How does an antibody grip a surface that is oily in one place and charged right beside it? The target here is a (2Fe-2S) ferredoxin domain-containing protein from Bacteroidota. Its site mixes methionine, valine and tyrosine side chains with a small threonine and a helix bearing both acidic and basic groups, so a binder must fit the greasy parts without stranding the polar ones.

The target sequence is: MEKINVKICVGTMCYVMGGAELRDVIESLPQNILEHLNVSYSPCLGCGKGEQAPPFIEVNGKRIAGVSKNSLIQIVKEEVRNVI

The starting antibody Fv is: VH: EVQLQESGPSLVKPSQTLSLTCSVTGDSVARNVWSWIRKFPGNKLEYMGYITLDGRAGYHPSLKSRISITRDTSKNQHYLQLSSVTTEDTATYYCANLKDNYWGEGTLVTVSA VL: DIVLTQSPATLSVTPGDSVSLSCRASQSVLFILHWYQQKSHESPRLLIKYANMLQSGIPSRFSGSGSGTDFTLSINSVETEDFGMYFCQQQNRLPFTFGGGTKLEIK

Backbone model:
Amino acid sequence: MEKINVKICVGTMCYVMGGAELRDVIESLPQNILEHLNVSYSPCLGCGKGEQAPPFIEVNGKRIAGVSKNSLIQIVKEEVRNVI
Amino acid sequence: EVQLQESGPSLVKPSQTLSLTCSVTGDSVARNVWSWIRKFPGNKLEYMGYITLDGRAGYHPSLKSRISITRDTSKNQHYLQLSSVTTEDTATYYCANLKDNYWGEGTLVTVSA
Amino acid sequence: DIVLTQSPATLSVTPGDSVSLSCRASQSVLFILHWYQQKSHESPRLLIKYANMLQSGIPSRFSGSGSGTDFTLSINSVETEDFGMYFCQQQNRLPFTFGGGTKLEIK
């Protein structure tokens, strides 16, 4: 049973740049999606080496920058679709 | 080597606007998030607000009608303005970067007739 | 607003004692709870970030624990330099808030 690992950055910069909304979205996902996810929170996702815009997430170890509420939903749905 | 220094008047009269400058060296104001915190007599700390790396500010709800946080990236400074002050605004004011844990020395501002 | 309640308000100890300072949140702050020390006429000094991450340059006699609503700062064998104010702070939800502080003083 393979689950998708999703890490959400909770650092202050990520939070004020839109990360607060991402946490709300993840917490409100339907159970049929949530059951495929291992959600965790991280204080720092590499700080981006300075070039990429927050907020950051990681999906199965791959960092994604500039994540919005809508792009988070699409990313998660696509990943779930790929494992069924 | 990141240093923050608050500057501005130490005495402000009621109903006036309190204006403070935070001068930053060793980091770019344009590339980080910067905050203002104040400490009241009696050791109460209040987070006042922030300015983001794209220049947008966010404020404590109780201050929203009278606070402004701005920046000048060419001077590498950010600013606090608090309008319509009362004696209850007497406090030590700090500028800070909470992400990287940098604090200024703080500046005492007394509001008194 | 998330209220952080620190207890005790004052803690009088002899150097060498081990102590625990409490911070309780009015609602969950996950692990996003930080501890500061502030001595007279100084800026706050970050000790612990994210409940239990000891900061660089902070002595190992300091440690933090807890999650959700109940957090503890522990000092094993208090030294004379440790006397002062201790504040918890949450950054889980705006507005970010501080606790009322615990004064650690010499007995």

Numbering runs sequentially along each chain, rather than by an antibody convention. However plausible they look, all structures and binding effects here are predictions, not measurements.

At the start, VH covers the target's M13, V16 and M17. VL CDR-L1 and CDR-L2 meet its V10, Y41 and P43, while CDR-L3 reaches T12, Y15, R23 and D24. Each round mutates the incumbent, the best design so far.

Would VH R31P+Y50W make the binder better? Probably not; the prediction is worse. Position 31 in CDR-H1 only grazes the target's M13, as arginine or proline. In CDR-H2, tryptophan rests against the target's V16 just as tyrosine did. VH R56 and L98 find new contacts, but VH T52 loses the target's V16 and VH L53 loses its M13. The larger ring may be displacing its neighbours, though the proline could also matter.

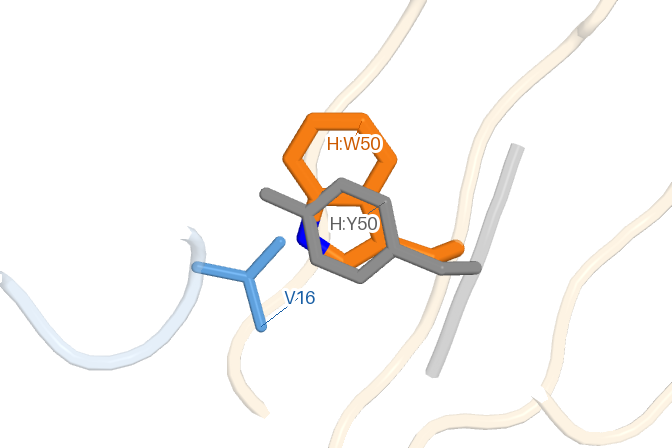
VH Y50W beside the target's V16, with the old side chain gray, the new one orange and target residues blue. Here and below, any dashes link polar atoms that lie close in one sampled model; the text follows the consensus of the predictions, so the two can differ.

Should we worry that VL F31S+R93Y might wreck predicted binding? Yes, it is computed to be far worse, and the variant has no reliable modelled position on the target. VL F31 in CDR-L1 lay across the target's V10, Y41 and P43, and VL R93 in CDR-L3 formed a salt bridge with its D24. Serine cannot cover that patch and tyrosine lacks the charge, so either loss could be responsible.

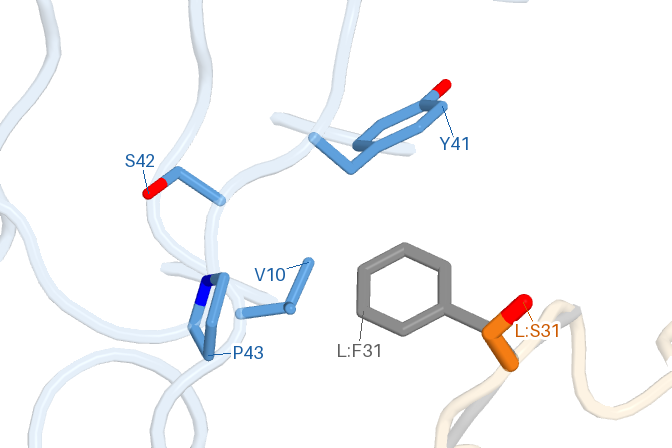
VL F31S, laid onto the earlier design's pose, with the target's V10, Y41, S42 and P43.

Hypothetically, would VL Q91R make this binder worse or better? Worse, by prediction. Glutamine and arginine at this CDR-L3 position both hydrogen-bond to the target's T12, so the contacts don't explain the drop. One possibility is that the added positive charge sits badly near VH K99, which touches the adjacent target residue, M13.

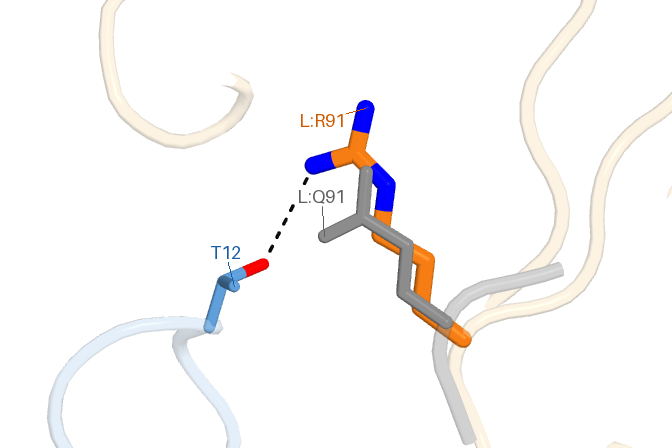
VL Q91R with the target's T12.

Relative to the incumbent, would VL L30E+F96L be expected to raise or lower binding? Lower it sharply, the prediction says, with no trustworthy pose emerging. VL L30 in CDR-L1 only brushed the target's R23, while VL F96 in CDR-L3 nestled against its T12 and Y15. Leucine may leave a gap there, and glutamate may be repelled by the target's acidic residues. This round cannot separate the two.

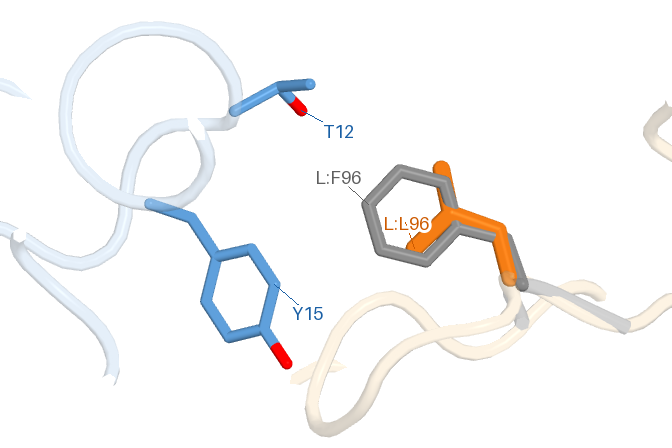
VL F96L, laid onto the earlier design's pose, with the target's T12 and Y15.

Would VH K99E + VL L30K improve the binder? Probably, yes: it is predicted to be better and becomes the incumbent. In CDR-H3, lysine leaned on the target's M13, whereas glutamate touches G11 and hydrogen-bonds to the backbone of T12 and M13. Backbone NH groups at the start of a helix are natural partners for a carboxylate. Meanwhile, VL K30 forms a salt bridge with the target's E27 and lies against its Y41, though it also approaches the like-charged R23. Either mutation could account for the gain.

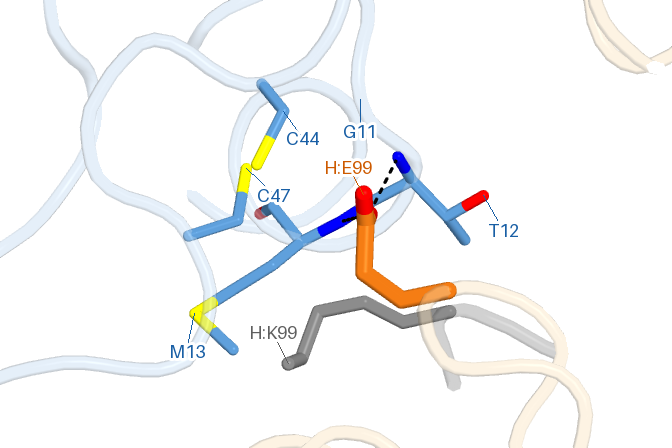
VH K99E with the target's G11, T12, M13, C44 and C47.

Is there reason to fear that VH T52W + VL I32Y might spoil modelled binding? Yes, the prediction is much worse, and the complex cannot be placed with confidence. VH T52 fitted against the target's V16 and M17, and VL I32 against its V10. Both are compact, branched residues, and a big ring at either spot may simply have no room.

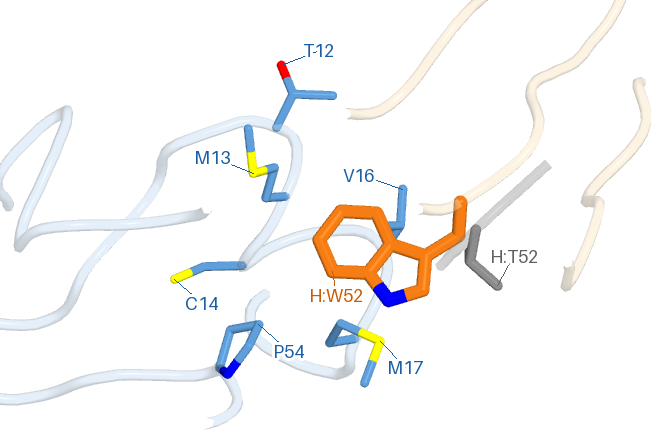
VH T52W, laid onto the earlier design's pose, with the target's T12, M13, C14, V16, M17 and P54.

Would VH Y50W+T52V leave the binder worse or better? Worse, as computed. Position 50 still meets the target's V16, and position 52 its V16 and M17, so the contacts offer no explanation. VH Y50W has now appeared in two losing pairs, which makes it suspect, but losing the threonine hydroxyl could also be costly.

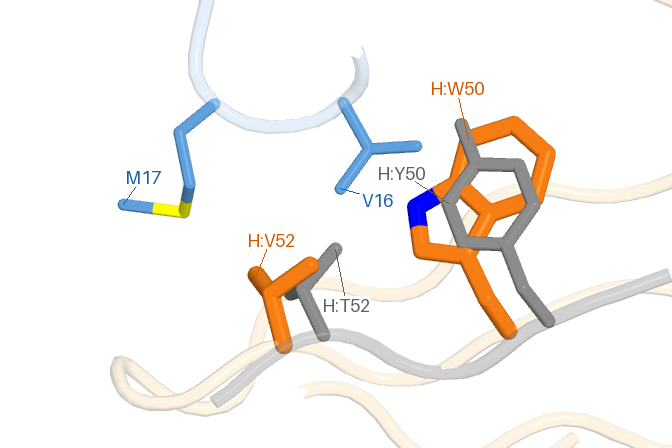
VH Y50W+T52V with the target's V16 and M17.

Would VL Y50A be expected to raise or lower binding? Lower it, most likely, and the predicted drop is large. Alanine in CDR-L2 still touches the target's P43, VL M53 joins it, and VH D100 gains a salt bridge with the target's K49. Yet aromatic rings stack well against proline, and a methyl group presumably cannot replace that broad surface.

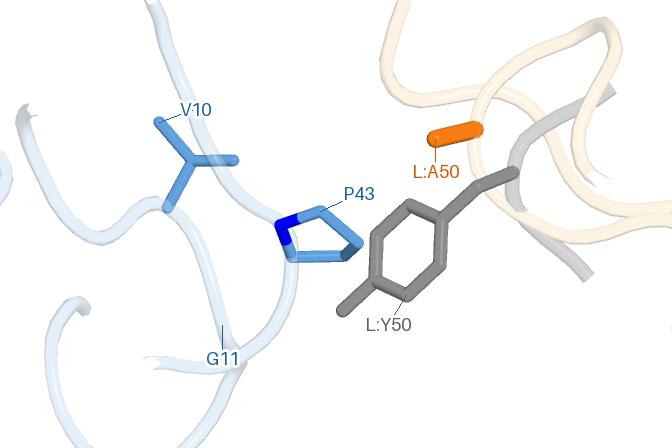
VL Y50A with the target's V10, G11 and P43.

Would VL K30S make the binder better? Probably not; predicted binding looks unchanged, and the incumbent stays. Serine gives up the target's E27 and Y41 and finds no lasting partner, while VH L53 picks up the target's P54. Perhaps repulsion from the target's R23 was offsetting the lysine's salt bridge. This hints that VH K99E supplied more of the earlier gain.

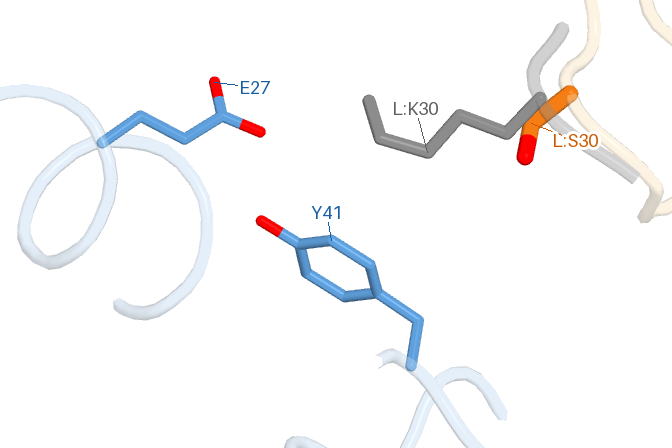
VL K30S with the target's E27 and Y41.

Should we worry that VH L53Y might hurt computed binding? Yes, it is predicted to worsen. Tyrosine in CDR-H2 touches the target's M13 and M17, just as leucine did. The contacts don't settle why, but an aliphatic side chain may fit these methionines better than a flat, polar-tipped ring.

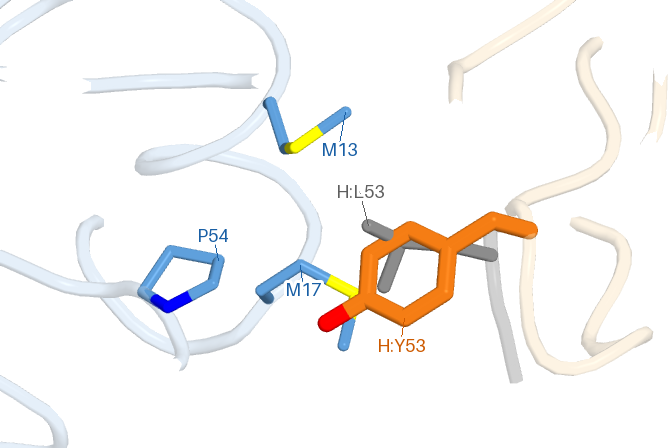
VH L53Y with the target's M13, M17 and P54.

Hypothetically, would VH E99I make modelled binding worse or better? Neither, in the prediction, so glutamate stays. Isoleucine trades the backbone hydrogen bonds for close contact with the target's T12 and M13, and VL F31 adds the target's S42. Since such different side chains do about equally well, the earlier benefit may have come largely from removing lysine.

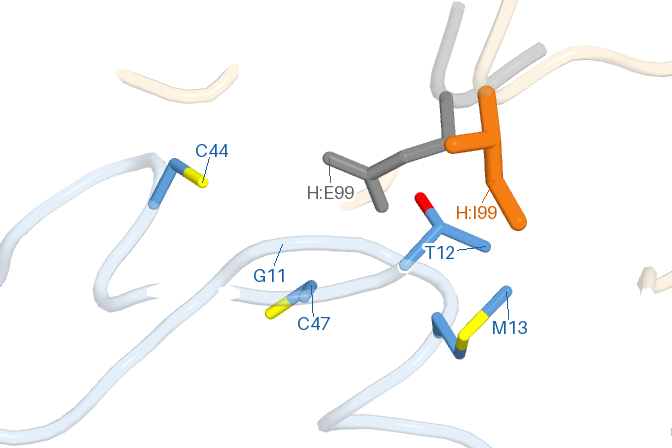
VH E99I with the target's G11, T12, M13, C44 and C47.

Against the incumbent, would VL F31L be predicted to raise or lower binding? Lower it, as modelled. Leucine keeps no steady hold on the target's V10, Y41 or P43. VL K30 and I32 now touch the target's R23, and VL K30 pairs with its D24, but VL N92 loses a hydrogen bond to that arginine. Being hydrophobic is apparently not enough here; the patch seems to need the ring's breadth.

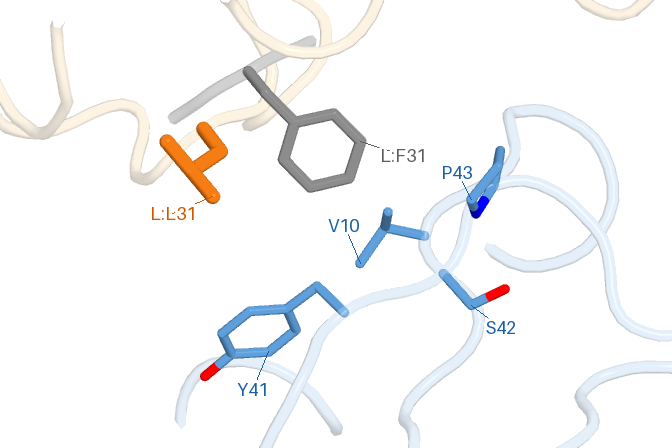
VL F31L with the target's V10, Y41, S42 and P43.

Would VH V33W improve the binder? Probably not; the prediction is far worse. Tryptophan in CDR-H1 keeps valine's contacts with the target's M13 and V16 and extends to T12. Touching more need not mean fitting better, and the indole probably crowds a space suited to valine.

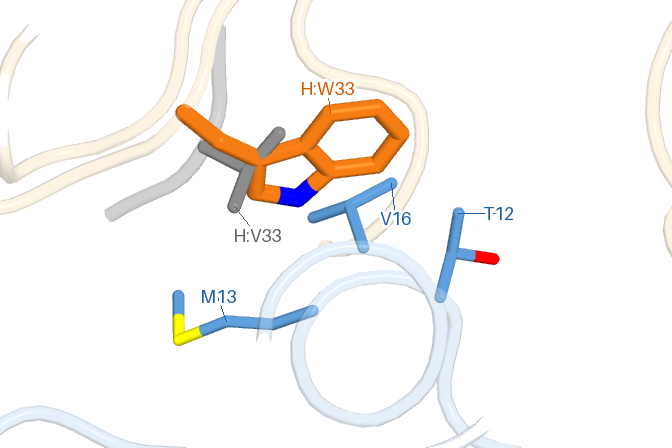
VH V33W with the target's T12, M13 and V16.

Should we fear that VL Q91R might damage the present incumbent? No, this time it is predicted to enhance binding, and it is carried forward. Arginine again preserves glutamine's hydrogen bond to the target's T12. VH E99 gains a further hydrogen bond to that threonine, while letting go of the target's G11 and the M13 backbone. The likely difference from round three is that VH 99 is now acidic, so the arginine has a complementary neighbour. The same mutation can hurt or help depending on its surroundings.

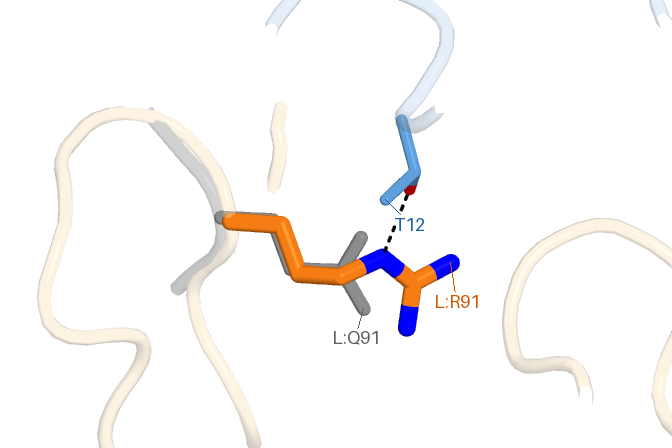
VL Q91R with the target's T12.

Would VL R91K+N92Y make this binder worse or better? Worse, according to the prediction. Lysine touches the target's T12 without arginine's hydrogen bond, and VH E99 loses its bonds to T12 too, as VH L98 comes up against the target's T12 and M13. Tyrosine keeps the backbone hydrogen bond to the target's R23 but replaces asparagine's other bond with simple contact. Both mutations remove polar links, so neither can be singled out.

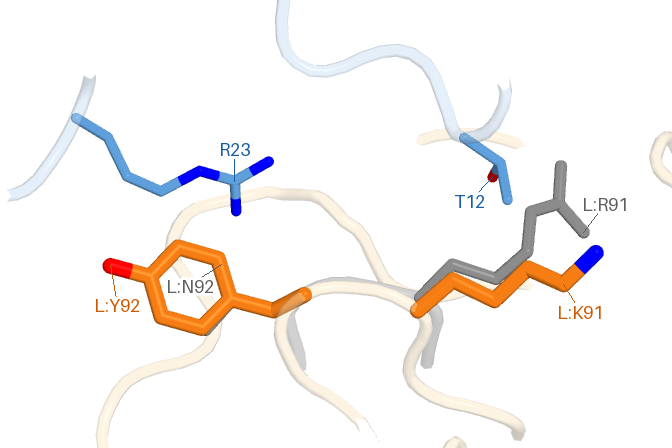
VL R91K+N92Y with the target's T12 and R23.

Relative to the incumbent, would VH N101G + VL F96W be expected to raise or lower binding? Raise it, by prediction, and both are kept. Tryptophan retains phenylalanine's contacts with the target's T12 and Y15 and also reaches V16. VH E99 settles against the target's T12, and VL R93 comes near the like-charged R23. VH 101 in CDR-H3 has no stable target contact before or after. Better filling by the indole is the obvious reading, but glycine could help indirectly by relaxing its loop.

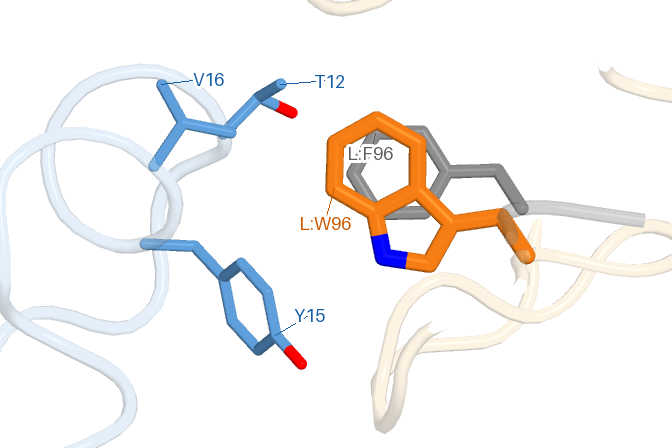
VL F96W with the target's T12, Y15 and V16.

That design is the overall best, carrying VH K99E+N101G and VL L30K+Q91R+F96W. It is predicted to bind far better than the start, with a confidently modelled interface.

Its sequence is: VH: EVQLQESGPSLVKPSQTLSLTCSVTGDSVARNVWSWIRKFPGNKLEYMGYITLDGRAGYHPSLKSRISITRDTSKNQHYLQLSSVTTEDTATYYCANLEDGYWGEGTLVTVSA VL: DIVLTQSPATLSVTPGDSVSLSCRASQSVKFILHWYQQKSHESPRLLIKYANMLQSGIPSRFSGSGSGTDFTLSINSVETEDFGMYFCQQRNRLPWTFGGGTKLEIK

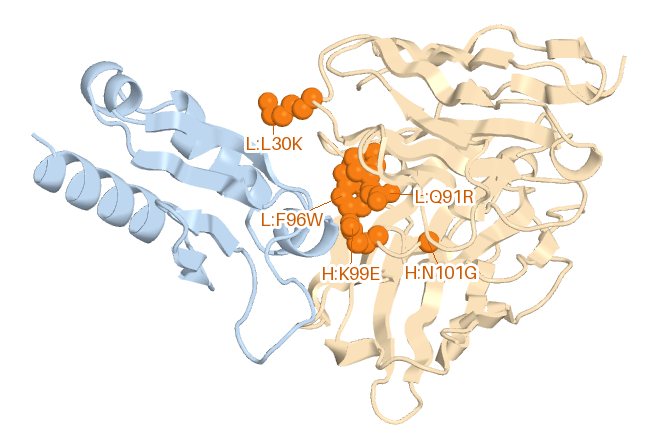
The whole final complex, with the target pale blue, the binder pale orange and side chains that differ from the start as orange spheres.

So what does this target want? Around its T12, the predictions favor hydrogen bonds from VL R91 and VH E99, with the arginine helping only in a design that has lost VH K99. They favor aromatic rings at VL 31 and VL 50 over the target's V10, Y41 and P43 patch, and the best design has tryptophan at VL 96 against T12, Y15 and V16. VL N92 and R93 supply polar partners for the target's R23 and D24, though neither was changed alone, while VL 30 accepts lysine or serine.

Over the target's M13, V16 and M17, the predictions favor keeping VH V33, Y50, T52 and L53. They argue against larger rings at VH 33 and 53 and, less certainly, at VH 50, VH 52 and VL 32. They also argue against shrinking the VL aromatics, or placing positive charges at both VH 99 and VL 91.